The target is a TonB C-terminal domain-containing protein from unclassified Cyanobacteriota.

Target sequence: MANTSDILHPDDPKYNDRLATLLEGNRELSAEELKQLGIRLDRDLKLRVGLLVETNGTATVLPNTTKVESGNITADVAERLAKKIIQQWKFQPTLQEGKPIPRAYYLPITISPLKK

Starting binder sequence: SNNIRLRIRQRKVPLLPGEQGLVAPNQEDVDEKPMTNKEMIELLETTLALLERKIKEGSGEMAALYRRLYNELVRRRAEARREYAAEQ

Structure prediction before any mutation:
Amino acid sequence: MANTSDILHPDDPKYNDRLATLLEGNRELSAEELKQLGIRLDRDLKLRVGLLVETNGTATVLPNTTKVESGNITADVAERLAKKIIQQWKFQPTLQEGKPIPRAYYLPITISPLKK
Amino acid sequence: SNNIRLRIRQRKVPLLPGEQGLVAPNQEDVDEKPMTNKEMIELLETTLALLERKIKEGSGEMAALYRRLYNELVRRRAEARREYAAEQ
Repeated sequence: MANTSDILHPDDPKYNDRLATLLEGNRELSAEELKQLGIRLDRDLKLRVGLLVETNGTATVLPNTTKVESGNITADVAERLAKKIIQQWKFQPTLQEGKPIPRAYYLPITISPLKK
Repeated sequence: SNNIRLRIRQRKVPLLPGEQGLVAPNQEDVDEKPMTNKEMIELLETTLALLERKIKEGSGEMAALYRRLYNELVRRRAEARREYAAEQ
């Protein structure tokens, strides 16, 4: 019995389609970086961030799309934080039929204090 | 003092409907509320405004790619508007 549900055939259009993937970037923030943004983090901070991933793998925070779903900071501070985080990230771009395309995403991010 | 370094957790949520991703969700998933239609409309309007500028300022192949995305998001905005109206 062929297991076709787990394998994409090379001729399947979805074989060459792929959402953007984070390739690299710092996933930790130092206390100094938070202090420079005026953030004191005593609990999890949950954000949703609109971003456009470009064909070259960089991403732009979409203005006025950052929302604070949980946390004690304003949307304006959250947007500045999101820009600082995402500007240093590199993505493998979105592929459609094997070609890089620009594409918008709404990205939930949870920032948690490190413990222990 | 290193105890205050933060970890960033992320998941990718594409705006375009119906696309399947092979990228697995973040392993530390918590239940996330779905985006409301009103939130979707607001996000799409901001994205469309940015794309208008990129189309105007760009040229050649890049402007065409932004226009293709723009047209897809206009259709998605129309869908979200209809769904929002049906909720009222």

All structures here are computer models, and every effect on binding is predicted from the modelled interface rather than measured.

## Mutant 1: L15F

Taken alone, the L15F variant is predicted to bind about as tightly as the reference, which at this stage is the starting design. Leu15, in a binder loop, lies against target Ala104 and Tyr105, whereas phenylalanine keeps only the Tyr105 contact. The larger ring appears to find no additional surface to cover, and Leu15 is retained.

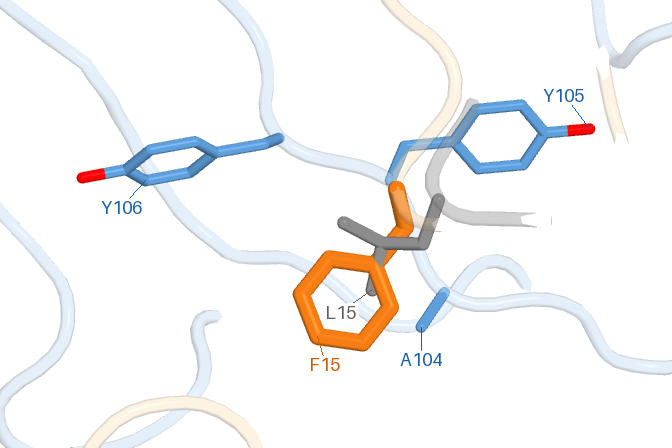
L15F near target Ala104, Tyr105 and Tyr106, with the old side chain in gray, the new one in orange and target residues in blue. Here and below, any dashes link polar atoms that lie close in one sampled model; some don't hold up in repeat predictions, and the text doesn't count them.

## Mutant 2: T47F

The next substitution is T47F, and the result is predicted to be a far tighter binder than the reference. Thr47, in the binder's second helix, reaches only target Leu62. Phenylalanine keeps that contact and extends to Gly50, Leu51, Leu52 and Ala104.

Glycine has no side chain, so Gly50 probably leaves room for a flat ring among its nonpolar neighbors. Burying this surface would easily offset the lost contact between binder Thr46 and target Pro63. T47F is carried forward in the new reference.

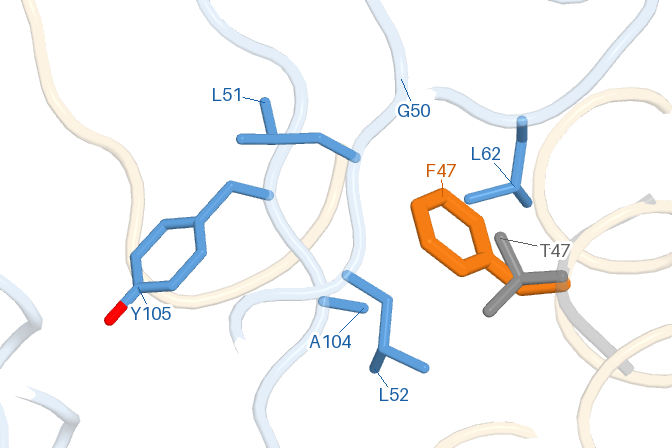
T47F beside target Gly50, Leu51, Leu52, Leu62 and Ala104.

## Mutant 3: L65F

With L65F, the binder is expected to bind far more weakly than the reference. Leu65, in the third helix, rests on target Pro102, and phenylalanine touches both Pro102 and Ile101. The added contact does not explain the loss, although a rigid ring may fit poorly against this target loop. Leu65 stays.

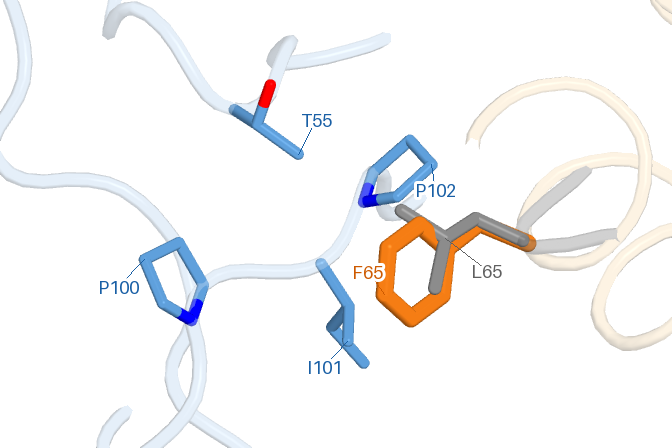
L65F beside target Pro100, Ile101 and Pro102.

## Mutant 4: L6I+L22K

Predicted binding with L6I+L22K improves. Binder position 22, in a loop, has no lasting target contact as either leucine or lysine, but the binder's first strand changes its pairing. Leu6 had a backbone hydrogen bond to target Leu29 and lay among Leu29, Leu34, Leu41, Ile111, Ser112 and Pro113. Ile6 instead bonds to the backbone of Arg27 and nestles against Arg27, Ile85, Trp89 and Ile111.

In effect, the strand slides by two residues. Binder Ile6 occupies roughly the former site of Ile8, while Ile4 takes over the bond to target Leu29 and Asn3 pairs with target Leu114. Isoleucine branches at its β-carbon and suits extended strands, which may favor this alignment, but neither substitution is tested alone. Both enter the reference.

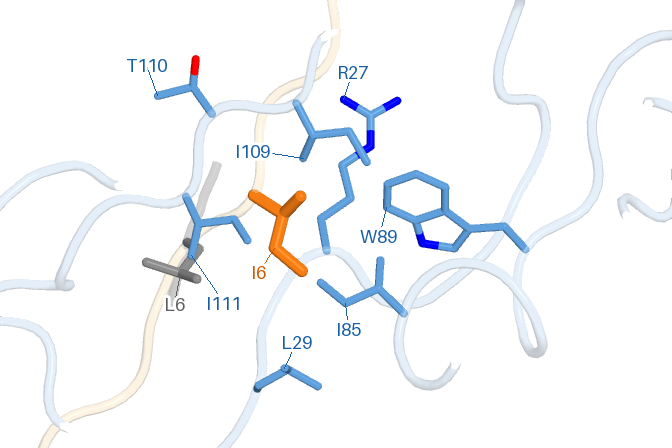
L6I near target Arg27, Ile85, Trp89 and Ile111, with the old binder laid onto the new pose.

## Mutant 5: I8F+T46V

The I8F+T46V variant may well bind as tightly as the reference, according to the prediction. Binder Ile8 now lies against target Leu22, Trp89 and Leu107, and phenylalanine adds Ile109. In the second helix, valine is close to threonine in shape and keeps its contacts with target Leu62 and Thr65. Both sites seem tolerant, though opposing effects could cancel. Neither substitution is kept.

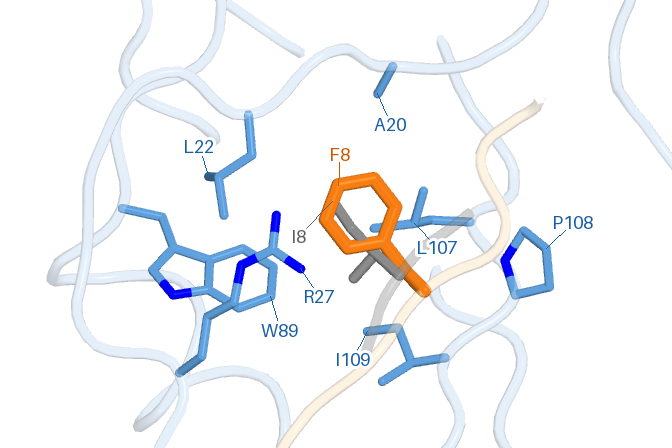
I8F among target Leu22, Trp89, Leu107 and Ile109.

## Mutant 6: Q10L

Q10L gives what is predicted to be a looser binder than the reference. Gln10, in the loop after the binder's strand, has no persistent target contact. Leucine reaches target Leu22, Trp89 and Leu107, the very patch that binder Ile8 occupies in the reference.

The pose changes, and binder Asn3 loses its hold on target Leu114 while Ile4 loses side-chain contact with Leu29. Leu10 may be competing for an occupied site and drawing the strand out of alignment. Gln10 is retained.

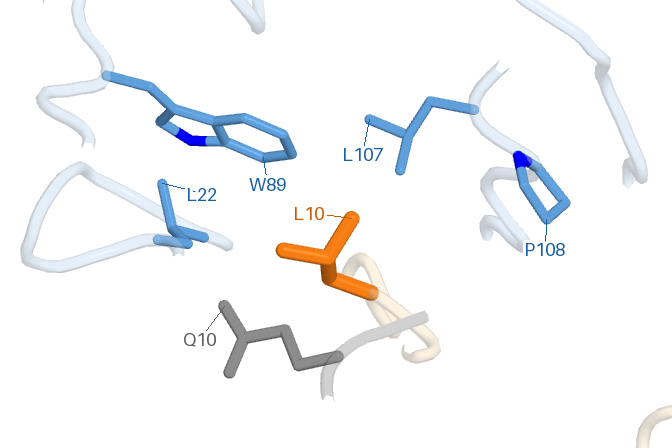
Q10L near target Leu22, Trp89 and Leu107, with the old binder superimposed on the new pose.

## Mutant 7: P14L

The P14L mutant is computed to bind more weakly than the reference. Binder Pro14 makes no regular contact with the target, whereas Leu14 forms a backbone hydrogen bond with target Tyr106. The binder moves, however, and its Ile4, Arg7 and Leu73 part from target Ser112, Thr110 and Leu8, respectively. Proline restricts backbone motion and may help by holding this loop in shape, so it stays.

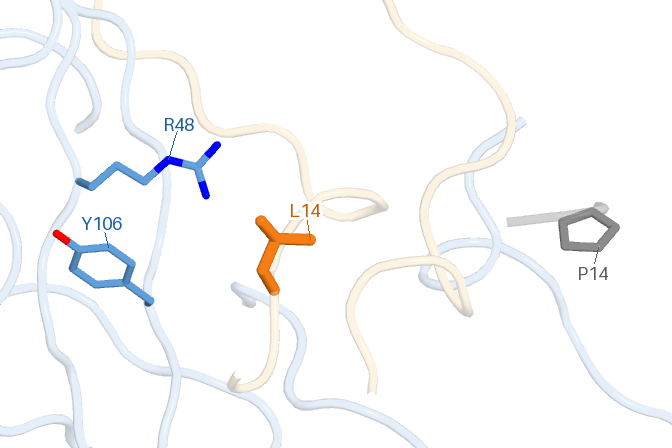
P14L near target Arg48 and Tyr106, with the old binder laid onto the new pose.

## Mutant 8: I4T

Modelled binding with I4T worsens. Binder Ile4 bonds to the backbone of target Leu29 and tucks its side chain among Leu29, Leu34, Ile111 and Ser112. Threonine associates with Ala31 instead, and binder Ile6 moves over to target Leu29 and Leu34.

The strand has thus slipped back toward its starting alignment. Threonine is β-branched like isoleucine, but is probably too small and polar to hold this hydrophobic site. Ile4 remains.

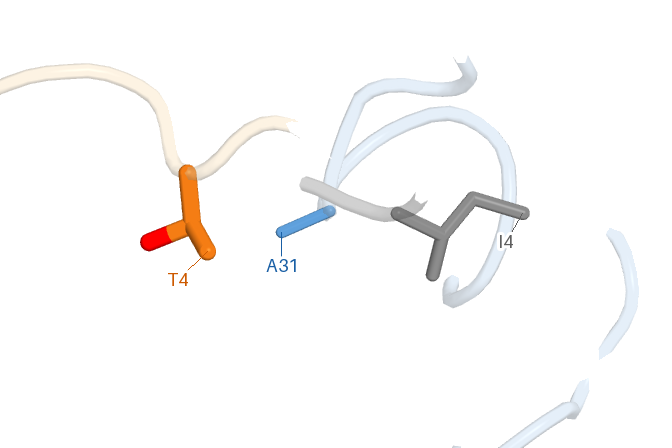
I4T beside target Ala31, with the old binder superimposed on the new pose.

## Mutant 9: I4A+F47V

The I4A+F47V variant is predicted to bind far less tightly than the reference. Ala4 keeps the backbone bond to target Leu29 but gives up the side-chain contacts of isoleucine. Val47 touches only Leu62 of the patch that phenylalanine covered, and the pose shifts. Both substitutions remove nonpolar bulk from the interface, so this mutant cannot apportion the loss between them. Neither is adopted.

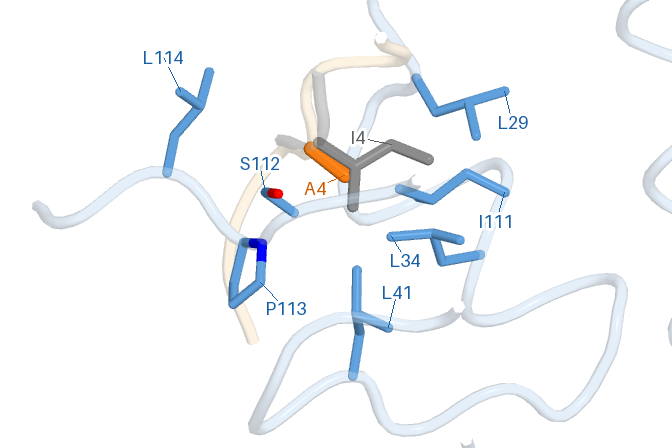
I4A near target Leu29, Leu34, Ile111 and Ser112.

## Mutant 10: F47V

Here F47V is evaluated by itself, and the result is predicted to be a far looser binder than the reference. Valine again keeps target Leu62 but cannot reach Gly50, Leu51, Leu52 or Ala104. As the binder resettles, its Leu50 leaves target Leu62 and its Leu73 leaves target Leu8.

This substitution alone could account for the large loss in the preceding mutant. Hydrophobicity seems insufficient at position 47 without the size to span the patch, and Phe47 is kept.

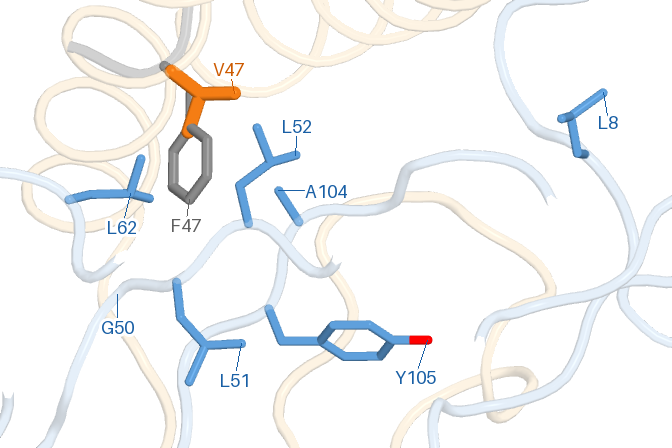
F47V beside target Gly50, Leu51, Leu52, Leu62 and Ala104.

## Mutant 11: I8V

With I8V, the binder is expected to bind about as strongly as the reference. The shorter side chain still meets target Trp89 and Leu107 but no longer Leu22, and binder Asn3 and Arg7 lose some contact as well. Together with the Phe8 mutant, this suggests that the site accepts nonpolar side chains of varied size. With no gain to adopt, Ile8 stays.

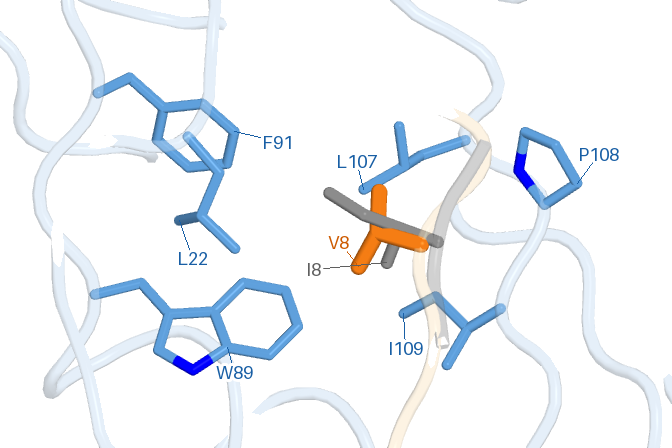
I8V near target Leu22, Trp89 and Leu107.

## Mutant 12: N2V+T46Y

Predicted binding with N2V+T46Y worsens sharply. Near the binder's N-terminus, Asn2 only grazes target Ala31 and Leu34, while Val2 makes a backbone hydrogen bond with Ala31. In the second helix, Tyr46 keeps target Thr65 but exchanges Leu62 for Asn64.

Tyrosine may be too bulky for a site where threonine and valine both fit, though the effect of N2V cannot be separated out. The reference is unchanged.

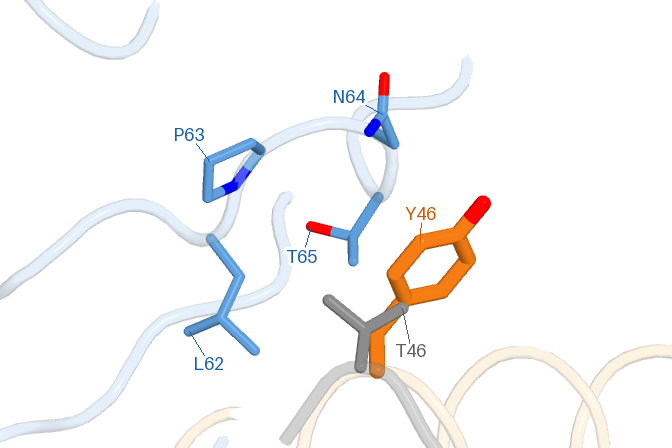
T46Y beside target Leu62, Asn64 and Thr65.

## Mutant 13: L44H

Taken alone, the L44H variant is predicted to bind less tightly than the reference. Neither leucine nor histidine at this second-helix position stays in touch with the target. Even so, the pose moves, and binder Asn3, Ile4 and Leu73 lose contacts with target Leu114, Ser112 and Leu8, respectively. The effect is presumably indirect, perhaps because polar histidine disturbs the binder's own helix packing. Leu44 is retained.

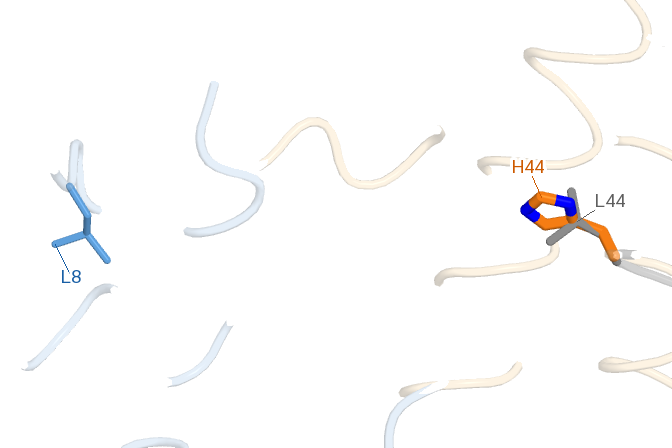
L44H shown with target Leu8.

## Mutant 14: R9L+L43F

R9L+L43F yields what is computed to be a far looser binder than the reference. Binder Arg9, just past the strand, leans on target Pro108, a contact that leucine does not sustain. In the second helix, Phe43 keeps the contacts of Leu43 with target Thr65 and Tyr106 and adds Gly50.

The pose shifts, and binder Ile4 loses its packing with target Leu29, Ile111 and Ser112. Phe43 may crowd Phe47, which also uses target Gly50, but either substitution could be responsible. Both are discarded.

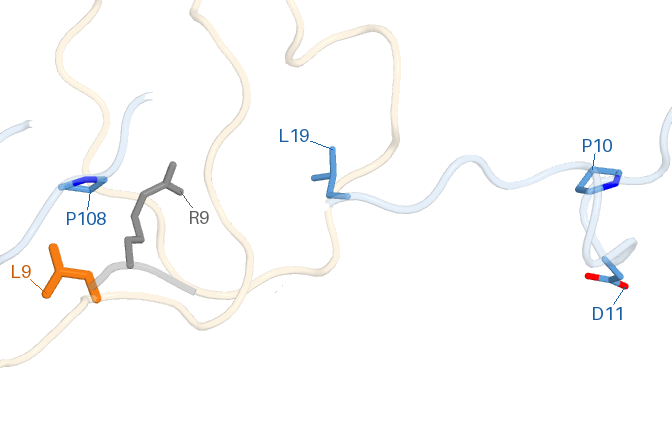
R9L near target Leu19 and Pro108.

## Mutant 15: I4D+D29E

The I4D+D29E mutant is expected to bind more weakly than the reference. Binder position 29, in the first helix, stays clear of the target with either acidic residue. Asp4 abandons the site around target Leu29, Leu34 and Ile111 for Ala31, and binder Ile6 moves to target Leu29.

This is the same slippage seen with Thr4. Since burying a charge is costly, I4D is the likelier cause, although it is not isolated here. Neither substitution is carried forward.

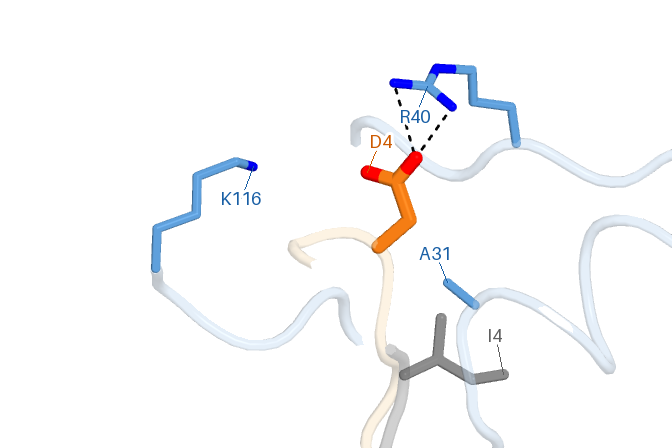
I4D near target Ala31, Arg40 and Lys116, with the old binder laid onto the new pose.

## Mutant 16: L69W

Modelled binding with L69W worsens greatly. Leu69, in the binder's third helix, fits against target Pro102 and Arg103. With tryptophan the complex cannot be placed reliably, so no new contacts can be described. The result echoes L65F and suggests that this face of the helix has little room for large rings. Leu69 stays.

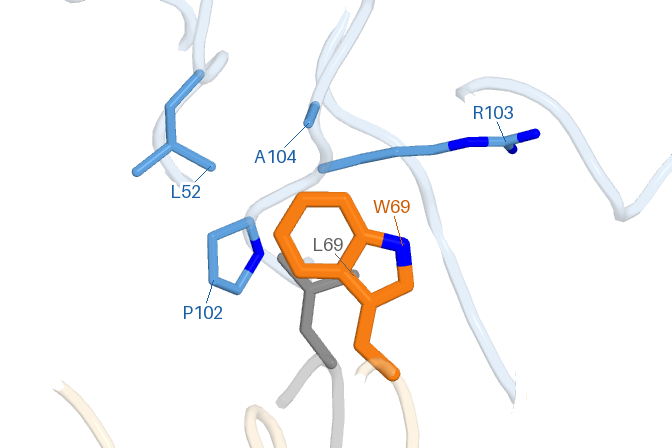
L69W near target Leu52, Pro102, Arg103 and Ala104.

## Mutant 17: F47T

Taken alone, the F47T variant is predicted to bind far less tightly than the reference. The restored threonine merely brushes target Leu62 and Ala104, losing Gly50, Leu51 and Leu52, and the pose changes. The advantage of phenylalanine therefore persists with the realigned strand. Polar threonine and nonpolar valine both fare poorly, pointing to size and shape as the likely requirement. Phe47 remains.

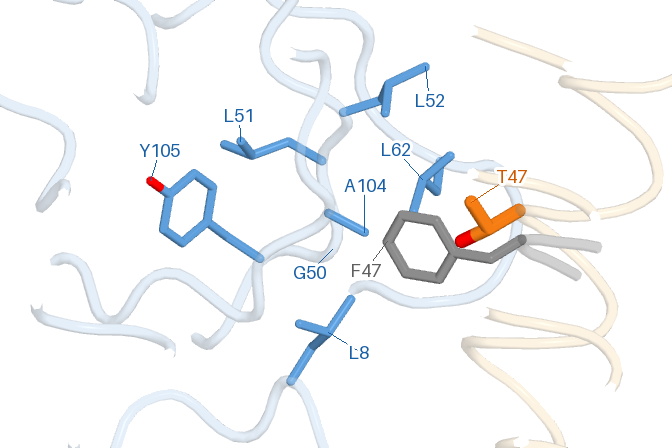
F47T beside target Gly50, Leu51, Leu52, Leu62 and Ala104.

## Mutant 18: Q10P

Q10P produces what is predicted to be a looser binder than the reference. Proline touches target Leu22, where glutamine had no lasting partner, but the binder shifts and its Leu73 loses target Leu8. These contacts do not clearly explain the decline, though proline may constrain the loop unfavorably. As with leucine, a new nonpolar contact at position 10 brings no benefit, and Gln10 is kept.

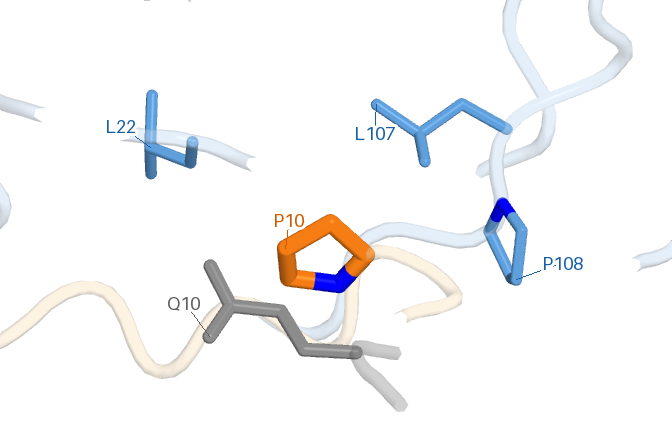
Q10P near target Leu22, Leu107 and Pro108, with the old binder superimposed on the new pose.

## What the target favors

The best design is mutant 4, which carries L6I+L22K+T47F. Its interface is modelled with confidence, and it is predicted to bind far more tightly than the starting design.

Final binder sequence: SNNIRIRIRQRKVPLLPGEQGKVAPNQEDVDEKPMTNKEMIELLETFLALLERKIKEGSGEMAALYRRLYNELVRRRAEARREYAAEQ

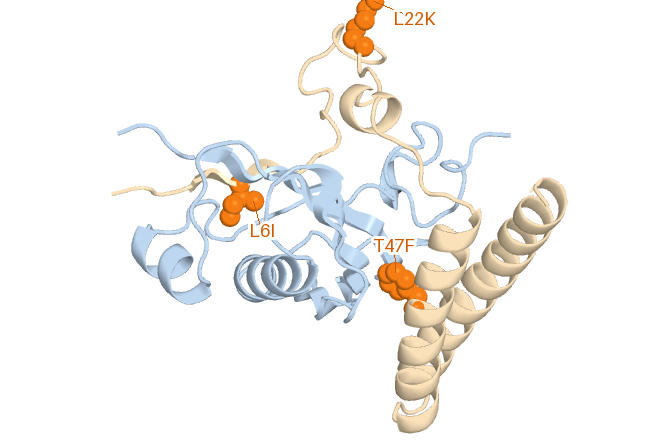
The final complex, with the target in pale blue, the binder in pale orange and the side chains that differ from the start as orange spheres.

The predictions favor a binder with two hydrophobic anchors. One is a large, flat side chain at binder position 47, where phenylalanine covers target Gly50, Leu51, Leu52, Leu62 and Ala104. The other is a strand hydrogen-bonded to the target backbone, with Ile4 against target Leu29, Leu34 and Ile111, and Ile6 against Ile85 and Trp89. Binder position 8, beside target Trp89 and Leu107, appears to accept nonpolar residues of several sizes.

Around these anchors, the models favor modest side chains: leucine at binder positions 65 and 69, and, less certainly, leucine at 43 and threonine or valine at 46. Binder Arg5, Glu39, Lys54 and Glu72 form salt bridges with target Glu28, Lys67, Glu54 and Arg103, respectively, though their contributions are untested.

The predictions argue against shrinking position 47, making position 4 polar or charged, and putting large rings at 65 or 69. They also favor keeping Gln10, Pro14 and Leu44, which have no lasting target contacts yet may help to hold the anchors in place.